# Design review: an antibody Fv against ThiS

The target was the thiamine biosynthesis protein ThiS from Desulfovibrionaceae: MDIVMNGKNVEVAGSASLLDLLELNGIDSDTVVIELNGQIIPSVEFDSVELNNGDHLEVLRFVGGG

The starting Fv was: VH: QVQLVQSGAEVKKPGSSVKVSCKASGGTLSDSEVSWVRQAPGQGLEWMGWIVPELGYINYAQKFQGRVIITADESSNTAYMELNSLKSEDTAVYYCAKTPVERITIFSTTPFPLETIWGQGTMVTVSS VL: DIVLTQTPLSLPVSLGDQASISCRSSQSVVHSNGIQYLHWYLQKPGQSPKLLIYKVSNRASGVPDRFSGSGSGTDFTLKISRVEAEDLGVYFCSQLFSIDSITFGAGTKLELK

Computed backbone of the complex, before any changes:
């Protein structure tokens, strides 16, 4: 399936959750904030939210912390 | 070039609230995390929470959950921290700090340099 | 919460000395991507903190090369090869292992003997 991630087209394997996407790409789920189709997704829900063709993701990592 | 200018010092009574502003100039808050960190006199640094103004994402340190409200106004390029139910233990200098957020690309290995900018601090004194 | 323990809490030096400051975390701060968001700040008297070293070993813009950071996992070190008067102040380490677990060390005061 095809999704838009941070404004770029990305091909993802068929059935995938947000957590699957992060793990496949070596991204620690507790280091990022995800907005899916305009909605913030809490990290506790990453394993239950399935990706669909045409989904729009913003994935941001916090690096400073103050 | 980017500067964070905070509102002036405040003297408050126990049980009241304080709202500290943090205005960015020479840059924008929209692609940044804005953290609030306090320092009691003679003490270390304590993280209170942060906001990503672009997303409206807010996260609070557990200690402050229920007492702190962090907001941002992108049109005025200003972040705010409001602390309610003040106690004498809340006497501290309150800092805002701005760090660019990292947008993750699945295939990027480009290093992301960190640039954290701190405001000048706002002294809040809580006394009866 | 991840506790950062700094040693020493006070480090008296003479100008020109080498200085070494330790930061130990209560658990590993290595992310699955191999990156460690362990930072060092300097707070000079009467000033706000300023970023000195980010991601263990990278100097922030304008930071002299006499400052170096090293370490991995739980043990991190900040070194100053030759202390100058402008280096005096309190040094803090910080960590960001997860977005809800941001902590600072208690600080190390670098001061003249």
């Amino acid at each position: 399936m095809d999704i838009v991630m941070n404004g770029k087209n990305v091909e993802v394997a068929g059935s995938a959750s947000l957590l699957d996407l992060l793990e496949l790409n070596g991204i620690d789920s507790d280091t990022v904030v995800i907005e899916l189709n305009g909605q913030i997704i809490p990290s506790v829900e990453f394993d239950s939210v399935e990706l669909n063709n045409g989904d729009h993701l913003e994935v941001l990592r916090f690096v400073g912390g103050g | 070039q980017v500067q964070l200018v905070q509102s002036g010092a405040e003297v408050k009574k126990p049980g009241s609230s304080v709202k500290v502003s943090c205005k960015a100039s020479g840059g924008t808050l929209s692609d940044s995390e804005v953290s609030w960190v306090r320092q009691a006199p003679g003490q270390g640094l304590e993280w209170m929470g942060w906001i990503v103004p672009e997303l409206g994402y807010i996260n609070y340190a557990q200690k402050f959950q229920g007492r702190v409200i962090i907001t941002a106004d992108e049109s005025s390029n200003t972040a705010y921290m409001e602390l309610n139910s003040l106690k004498s233990e809340d006497t501290a200098v309150y800092y805002c700090a701005k760090t660019p957020v990292e947008r993750i690309t699945i295939f990027s290995t480009t290093p992301f340099p960190l640039e954290t900018i701190w405001g000048q601090g706002t002294m809040v004194t809580v006394s009866s | 919460d991840i506790v950062l323990t700094q040693t020493p809490l006070s480090l008296p030096v003479s100008l020109g000395d080498q200085a070494s400051i330790s930061c130990r975390s209560s658990q590993s701060v290595v992310h699955s991507n191999g990156i460690q968001y362990l930072h060092w700040y300097l707070q000079k008297p009467g000033q706000s903190p300023k970023l000195l070293i980010y991601k263990v070993s990278n100097r922030a813009s304008g930071v002299p090369d006499r400052f170096s950071g090293s370490g991995s996992g739980t043990d991190f070190t900040l070194k100053i090869s030759r202390v100058e008067a402008e280096d005096l102040g309190v040094y803090f380490c910080s960590q960001l292992f997860s977005i809800d677990s941001i902590t600072f060390g208690a600080g190390t005061k670098l001061e003249l003997k």

## The site

The Fv gripped the target's last strand, E58 to R61, and the tail from F62 to G66. CDR-H3 paired with the strand's backbone, CDR-H2 covered a hydrophobic surface formed by V33, I40, L60 and F62, and the terminal glycines reached between VH and VL. CDR-L1 and CDR-L3 faced an acidic patch around D28 and D30.

All structures and outcomes here came from computation, not from an assay. Binder residues carry VH or VL, and all others belong to the target. Numbering is sequential along each chain. Each variant was built on and compared with the reference, the best design up to that point.

## R61 and the acidic patch

With VH E102→D/VL I102→V, the target was predicted to find the binder an essentially unchanged partner. The shorter VH D102 lost its packing against V63 but kept the backbone hydrogen bond with R61, and VL V102 still reached G65. Both mutations preserved side-chain chemistry, and neither was kept.

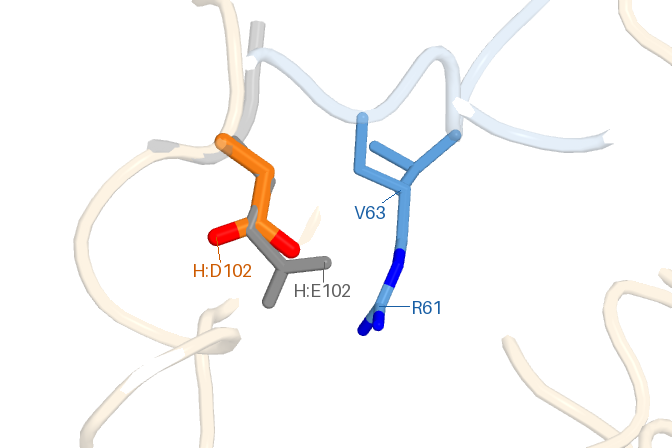
VH E102→D beside R61 and V63, with the old side chain in gray, the new one in orange and target residues in blue. Each close-up shows one of several predicted models, with close polar atoms joined by dashes; the text follows the consensus of the predictions, so the two can differ.

According to the model, VL H31→K/VL N33→D likely enhanced binding. VL H31 had rested against T31; the lysine kept that contact and added salt bridges to D28 and D30. VL N33 had only grazed R61, whereas the aspartate formed a salt bridge with it. Matching the target's charges plausibly outweighed the loss of hydrogen bonds from VH E33 to the tail. This variant became the reference.

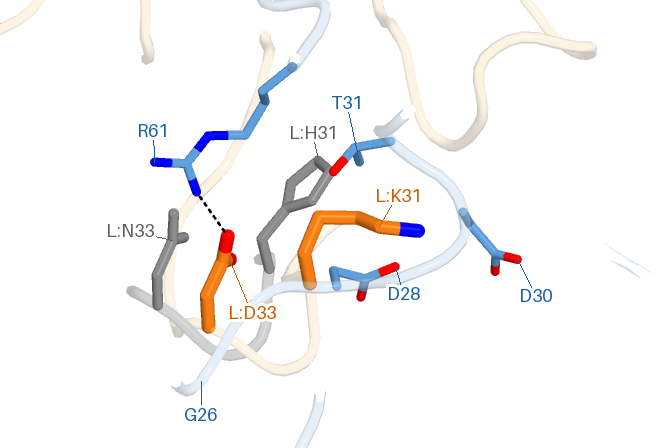
VL H31→K/VL N33→D with D28, D30, T31 and R61.

After VH S35→N/VL Y37→V, predicted binding was poorer. VL Y37 had lain against T31 and V63, while VH S35 sat just off G65 and G66. The variant could not be placed reliably, so lost reach from the valine and crowding by the asparagine remained guesses. The reference stood.

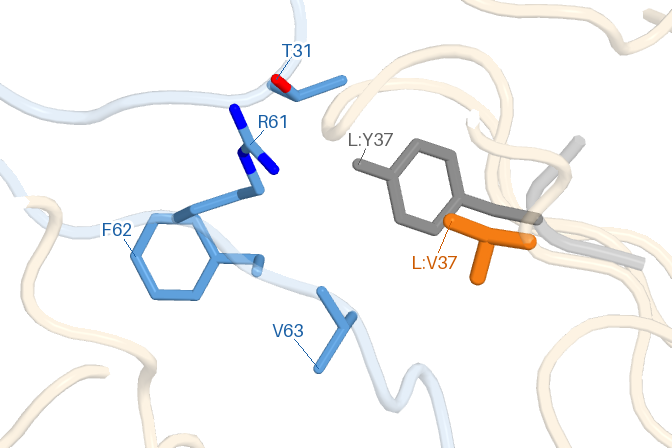
VL Y37→V with T31, R61, F62 and V63.

VH W50→M/VL K31→N was expected to make the binder a looser partner and was dropped. No dependable complex emerged, but the pair removed an aromatic ring from F62 and G65 and a positive charge from D28 and D30. Either loss could have been responsible.

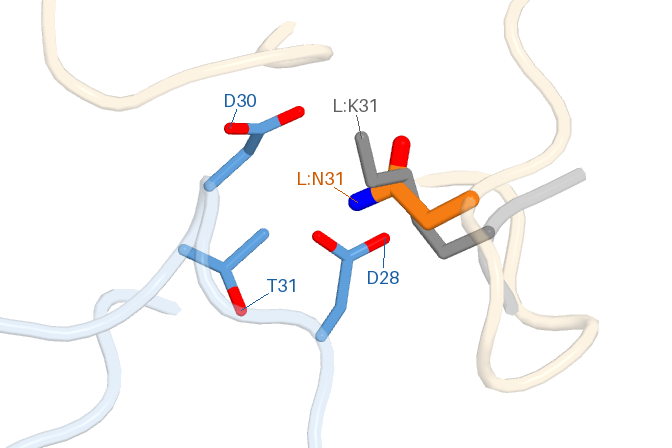
VL K31→N with D28, D30 and T31.

## The surface around F62

The model indicated that VH Y57→F/VL Y37→L likely had little effect on binding. VH F57 stayed on V33 and traded I40 for F62, while VL L37 gave up T31 but held V63. Hydrophobic cover apparently sufficed without either hydroxyl. The reference was retained.

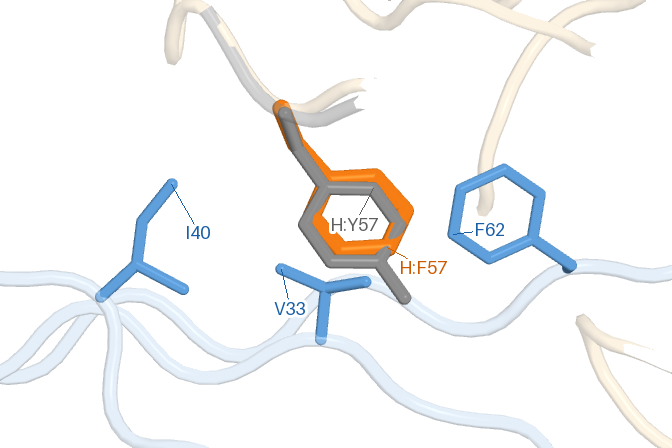
VH Y57→F with V33, I40 and F62.

With VH V52→I/VH L114→G, computed binding was comparable, and neither mutation was adopted. The larger VH I52 added V33 and L60 to its contact with F62, whereas VH G114 lost the leucine's hold on V63 and G64. A gain may have offset a loss, or both may have mattered little.

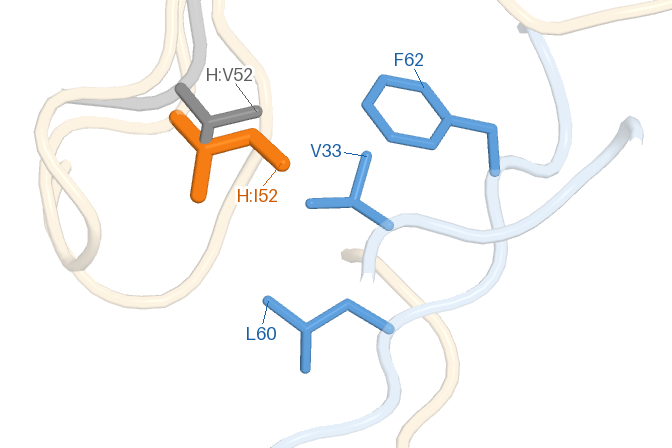
VH V52→I with V33, L60 and F62.

Given VH Y57→W/VL I99→V, the target was predicted to find a tighter partner. The broader ring of VH W57 reached F62 as well as V33 and I40. VL V99 preserved the backbone hydrogen bond with D30 and the packing against T31 and F62. Wider hydrophobic cover was a possible cause, though neither mutation was tested alone. Both were carried forward.

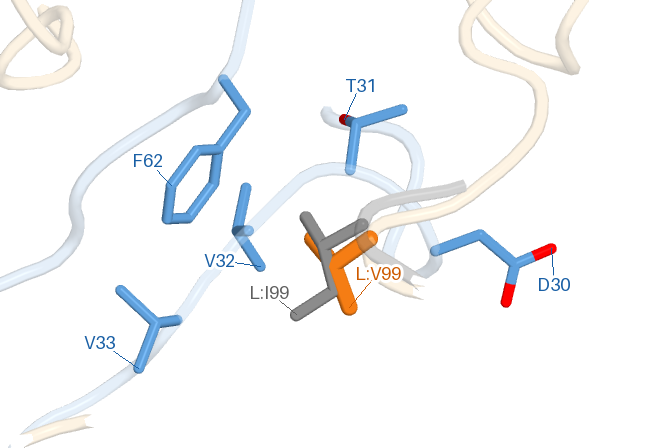
VL I99→V with D30, T31 and F62.

By the model's account, VH E102→D/VL L96→N likely diminished binding greatly, and it was discarded without yielding a trustworthy structure. VH E102 had formed a salt bridge with R61, and VL L96 had nestled among T31, F62 and G64. Since the aspartate had been tolerated earlier, suspicion fell on placing a polar amide against F62.

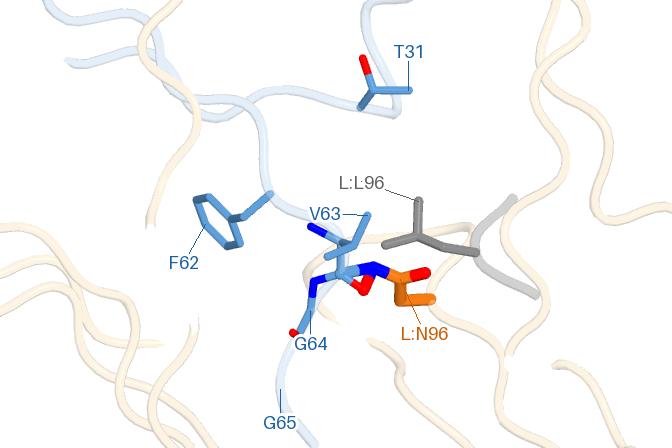
VL L96→N with T31 and F62 through G65.

With VL L96→Y/VL S98→I, binding was expected to be far poorer, and the reference stayed. The binding mode was uncertain. Tyrosine may have been too bulky for the leucine's space beside F62 and G64, while isoleucine put a hydrophobic group where serine had met the charged D30.

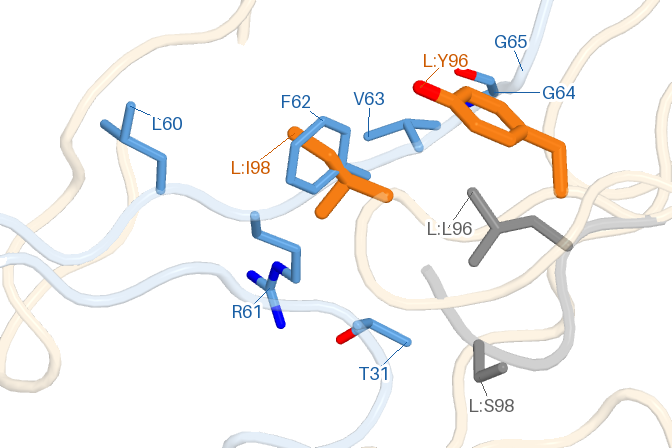
VL L96→Y/VL S98→I overlaid on the reference pose, with T31 and L60 through G65.

VH L55→F/VH T116→V made the binder a tighter partner in the prediction and became the reference. VH F55 lay against E58 and L60, giving up the leucine's contacts with V33, E35 and I40, while VH W57 gained a hydrogen bond to E35 and left F62. VH V116 exchanged the threonine's hydrogen bond to G66 for packing against G65, and VH V37 now met G66. Repacking at either site may have helped, despite the loss of the VL K31 salt bridge to D28.

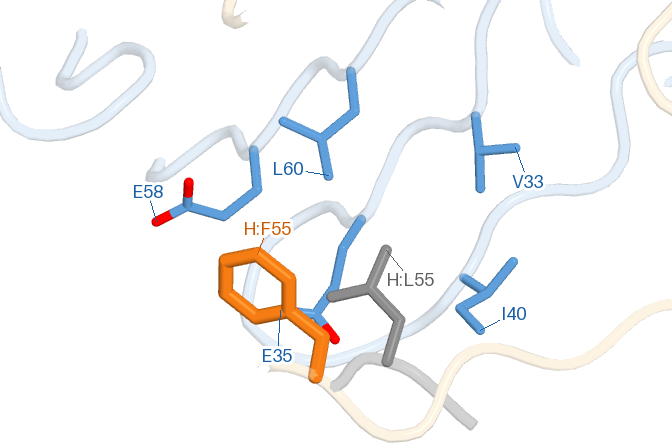
VH L55→F with V33, E35, I40, E58 and L60.

## The strand edge and the tail

The model suggested that VH I104→A/VL S98→T likely diminished binding. VH A104 kept the backbone hydrogen bonds to N6 and V59 but no longer reached M5 or R61, and VL T98 touched D30 as the serine had. Packing lost without replacement, both here and from VH V37 and VH W118 at G66, offered a plausible explanation. The pair was not kept.

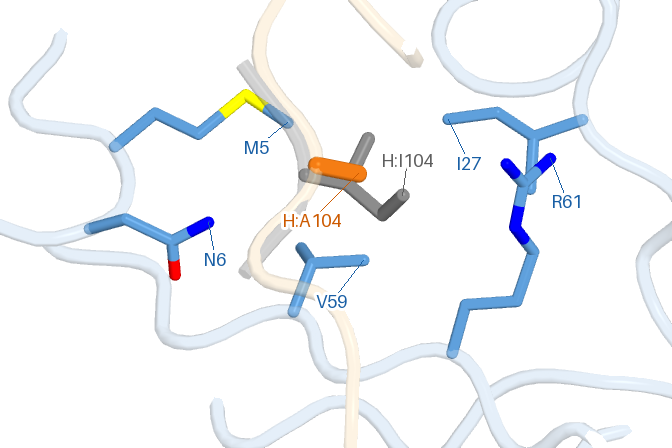
VH I104→A with M5, N6, I27, V59 and R61.

After VH L114→Y/VL Y37→E, predicted binding was far poorer, and the variant, which had no credible placement, was set aside. Both original side chains had touched V63. Glutamate brought a charge to that hydrophobic contact, near an already acidic patch, and tyrosine may have crowded the tail.

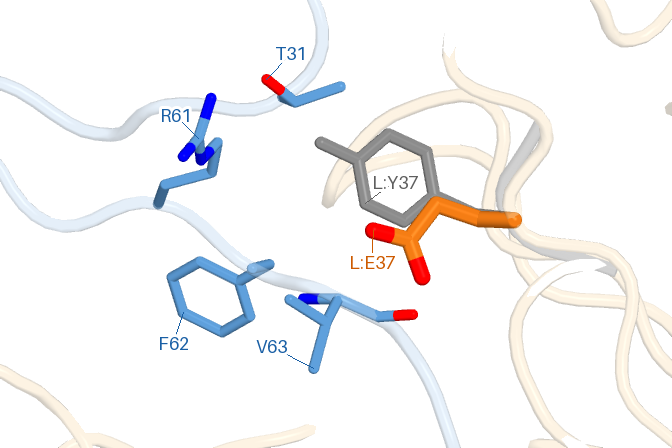
VL Y37→E overlaid on the reference pose, with T31, R61, F62 and V63.

With VH W57→M/VL D33→Y, the target was expected to find much the same partner, so the reference held. VH M57 still covered V33, E35 and I40, without the hydrogen bond to E35. VL Y33 replaced the salt bridge to R61 with packing along G26, I27 and D28. Neither polar interaction therefore seemed indispensable.

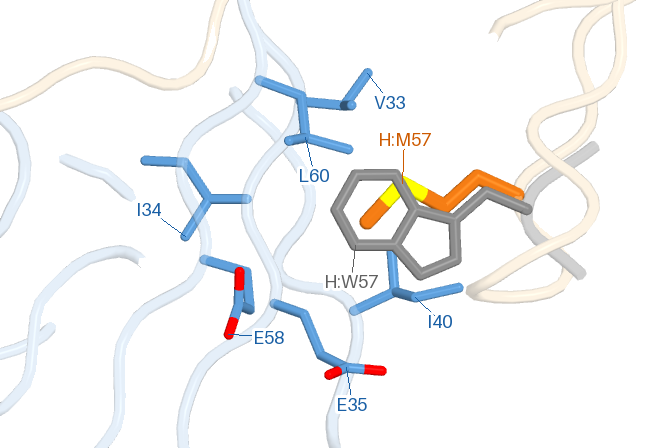
VH W57→M with V33, E35, I40, E58 and L60.

According to the model, VL S32→Y/VL L96→H likely weakened binding sharply. VL Y32 kept its backbone hydrogen bond to D28 but lost the one made by the serine side chain. VL H96 met G65 and G66 instead of F62 and G64, while VH V37, VH V116 and VH W118 lost the tail. This suggested that the tail had slipped from its seat, which new backbone hydrogen bonds did not make up for. The variant was dropped.

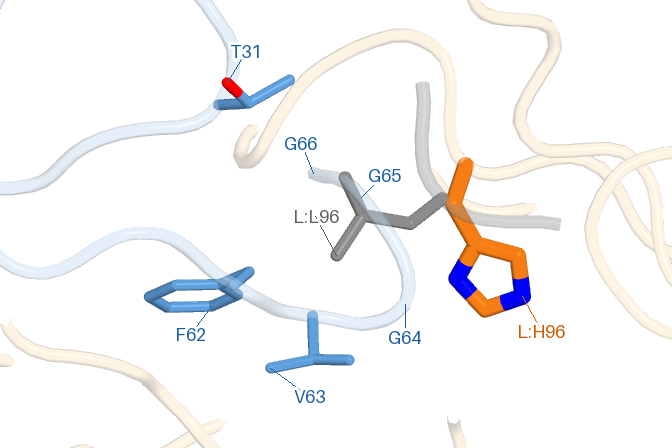
VL L96→H with T31 and F62 through G66.

With VH P100→F/VH E102→D, computed binding was far poorer, leaving the reference in place. VH P100 had only brushed V63, the phenylalanine made no consistent contact, and VH D102 kept both the backbone hydrogen bond and the salt bridge with R61. The contacts did not explain the drop; the proline may have supported the shape of CDR-H3.

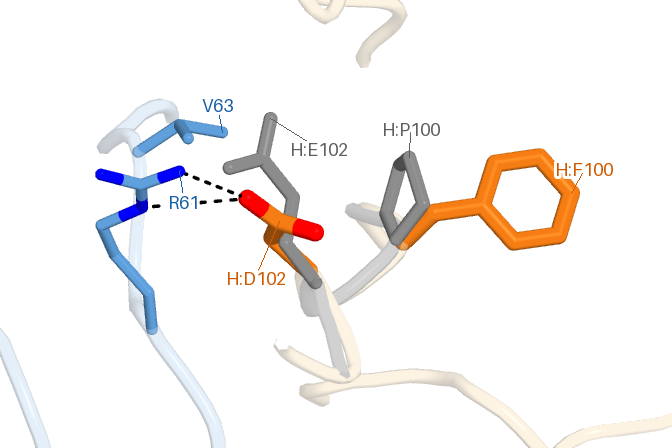
VH P100→F/VH E102→D with R61 and V63.

VH E33→L/VL L96→Q was predicted to give the target a much looser partner and was not adopted. Both original residues had pressed against F62, and the new arrangement could not be resolved with confidence. A polar replacement for VL L96 was again a plausible cause, though the VH mutation could have contributed.

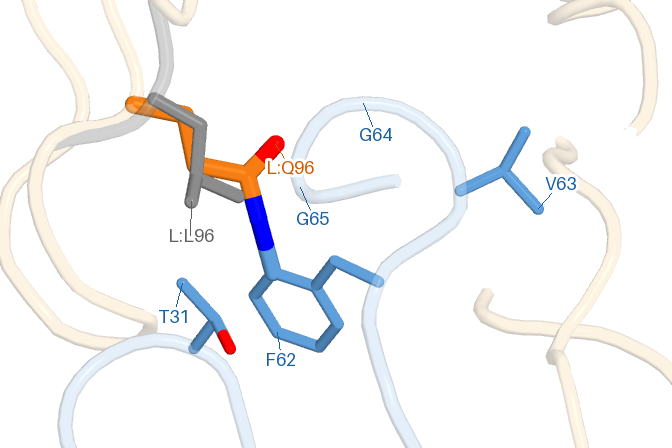
VL L96→Q with T31 and F62 through G65.

By the model's estimate, VH W57→Y/VH I104→L likely left binding about the same, and the reference stayed. VH Y57 held only V33 and I40. VH L104 lost M5, N6 and R61 but still packed against I27 and V59 and paired with the V59 backbone. The extra reach of tryptophan and isoleucine appeared dispensable here.

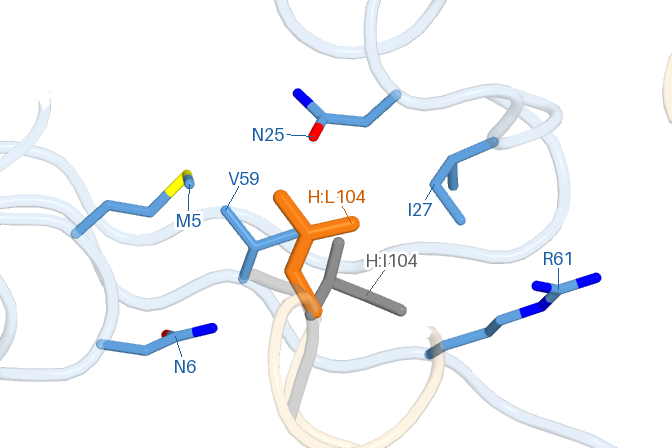
VH I104→L with M5, N6, I27, V59 and R61.

With VH I104→Q/VH L114→M, binding was predicted to be better, and both mutations were kept. VH M114 touched V63 as the leucine had. VH Q104 gave up the isoleucine's packing and backbone hydrogen bonds and merely skimmed K8, but its neighbors filled in: the VH R103 backbone bonded to N6, and VH I106 lay against I27, V59 and R61. This rearrangement might explain why glutamine fared differently from alanine, although the methionine's share was not isolated.

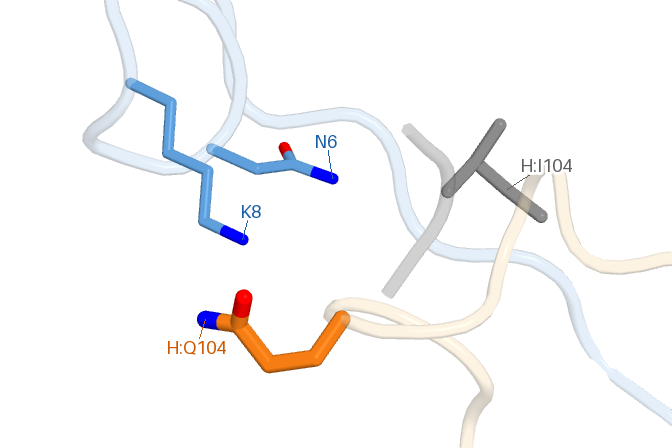
VH I104→Q with N6 and K8, the earlier binder overlaid on the variant's pose.

## The interface as a whole

That last variant was the best overall, carrying VH L55→F/Y57→W/I104→Q/L114→M/T116→V and VL H31→K/N33→D/I99→V. Its predicted binding was far better than that of the starting Fv, with moderate confidence in the modelled interface.

The final sequence was: VH: QVQLVQSGAEVKKPGSSVKVSCKASGGTLSDSEVSWVRQAPGQGLEWMGWIVPEFGWINYAQKFQGRVIITADESSNTAYMELNSLKSEDTAVYYCAKTPVERQTIFSTTPFPMEVIWGQGTMVTVSS VL: DIVLTQTPLSLPVSLGDQASISCRSSQSVVKSDGIQYLHWYLQKPGQSPKLLIYKVSNRASGVPDRFSGSGSGTDFTLKISRVEAEDLGVYFCSQLFSVDSITFGAGTKLELK

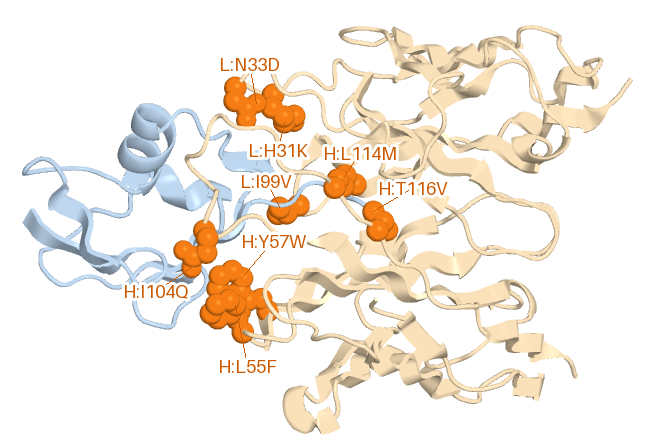
The final complex, with the target in pale blue, the binder in pale orange and side chains that differ from the start as orange spheres.

The predictions favored a largely hydrophobic enclosure for L60, F62 and V63, built from VH W50, VH V52, VH F55, VH V101, VL Y37, VL L96 and VL V99. Because mutations came in pairs, preferences at single positions remained inferences. The most consistent was for leucine at VL 96, where every variant with a polar or aromatic replacement fared far worse. VL 37 appeared to need a sizeable uncharged side chain such as tyrosine or leucine, while VH 57 accepted several aromatics or methionine. Valines at VH 37 and VH 116 lined the terminal glycines.

At the acidic patch, the predictions favored lysine at VL 31 and a hydrogen-bonding serine at VL 32. Acidic residues at VL 33 and VH 102 complemented R61, though tyrosine was tolerated at VL 33. Along the strand, they favored backbone pairing with R61 and substantial hydrophobic cover of I27 and V59, whether from VH 104 or VH 106. The changes to avoid were replacing VL L96, putting a small or acidic residue at VL 37, removing the charge at VL 31, trimming VH 104 to alanine and exchanging VH P100 for a bulky ring.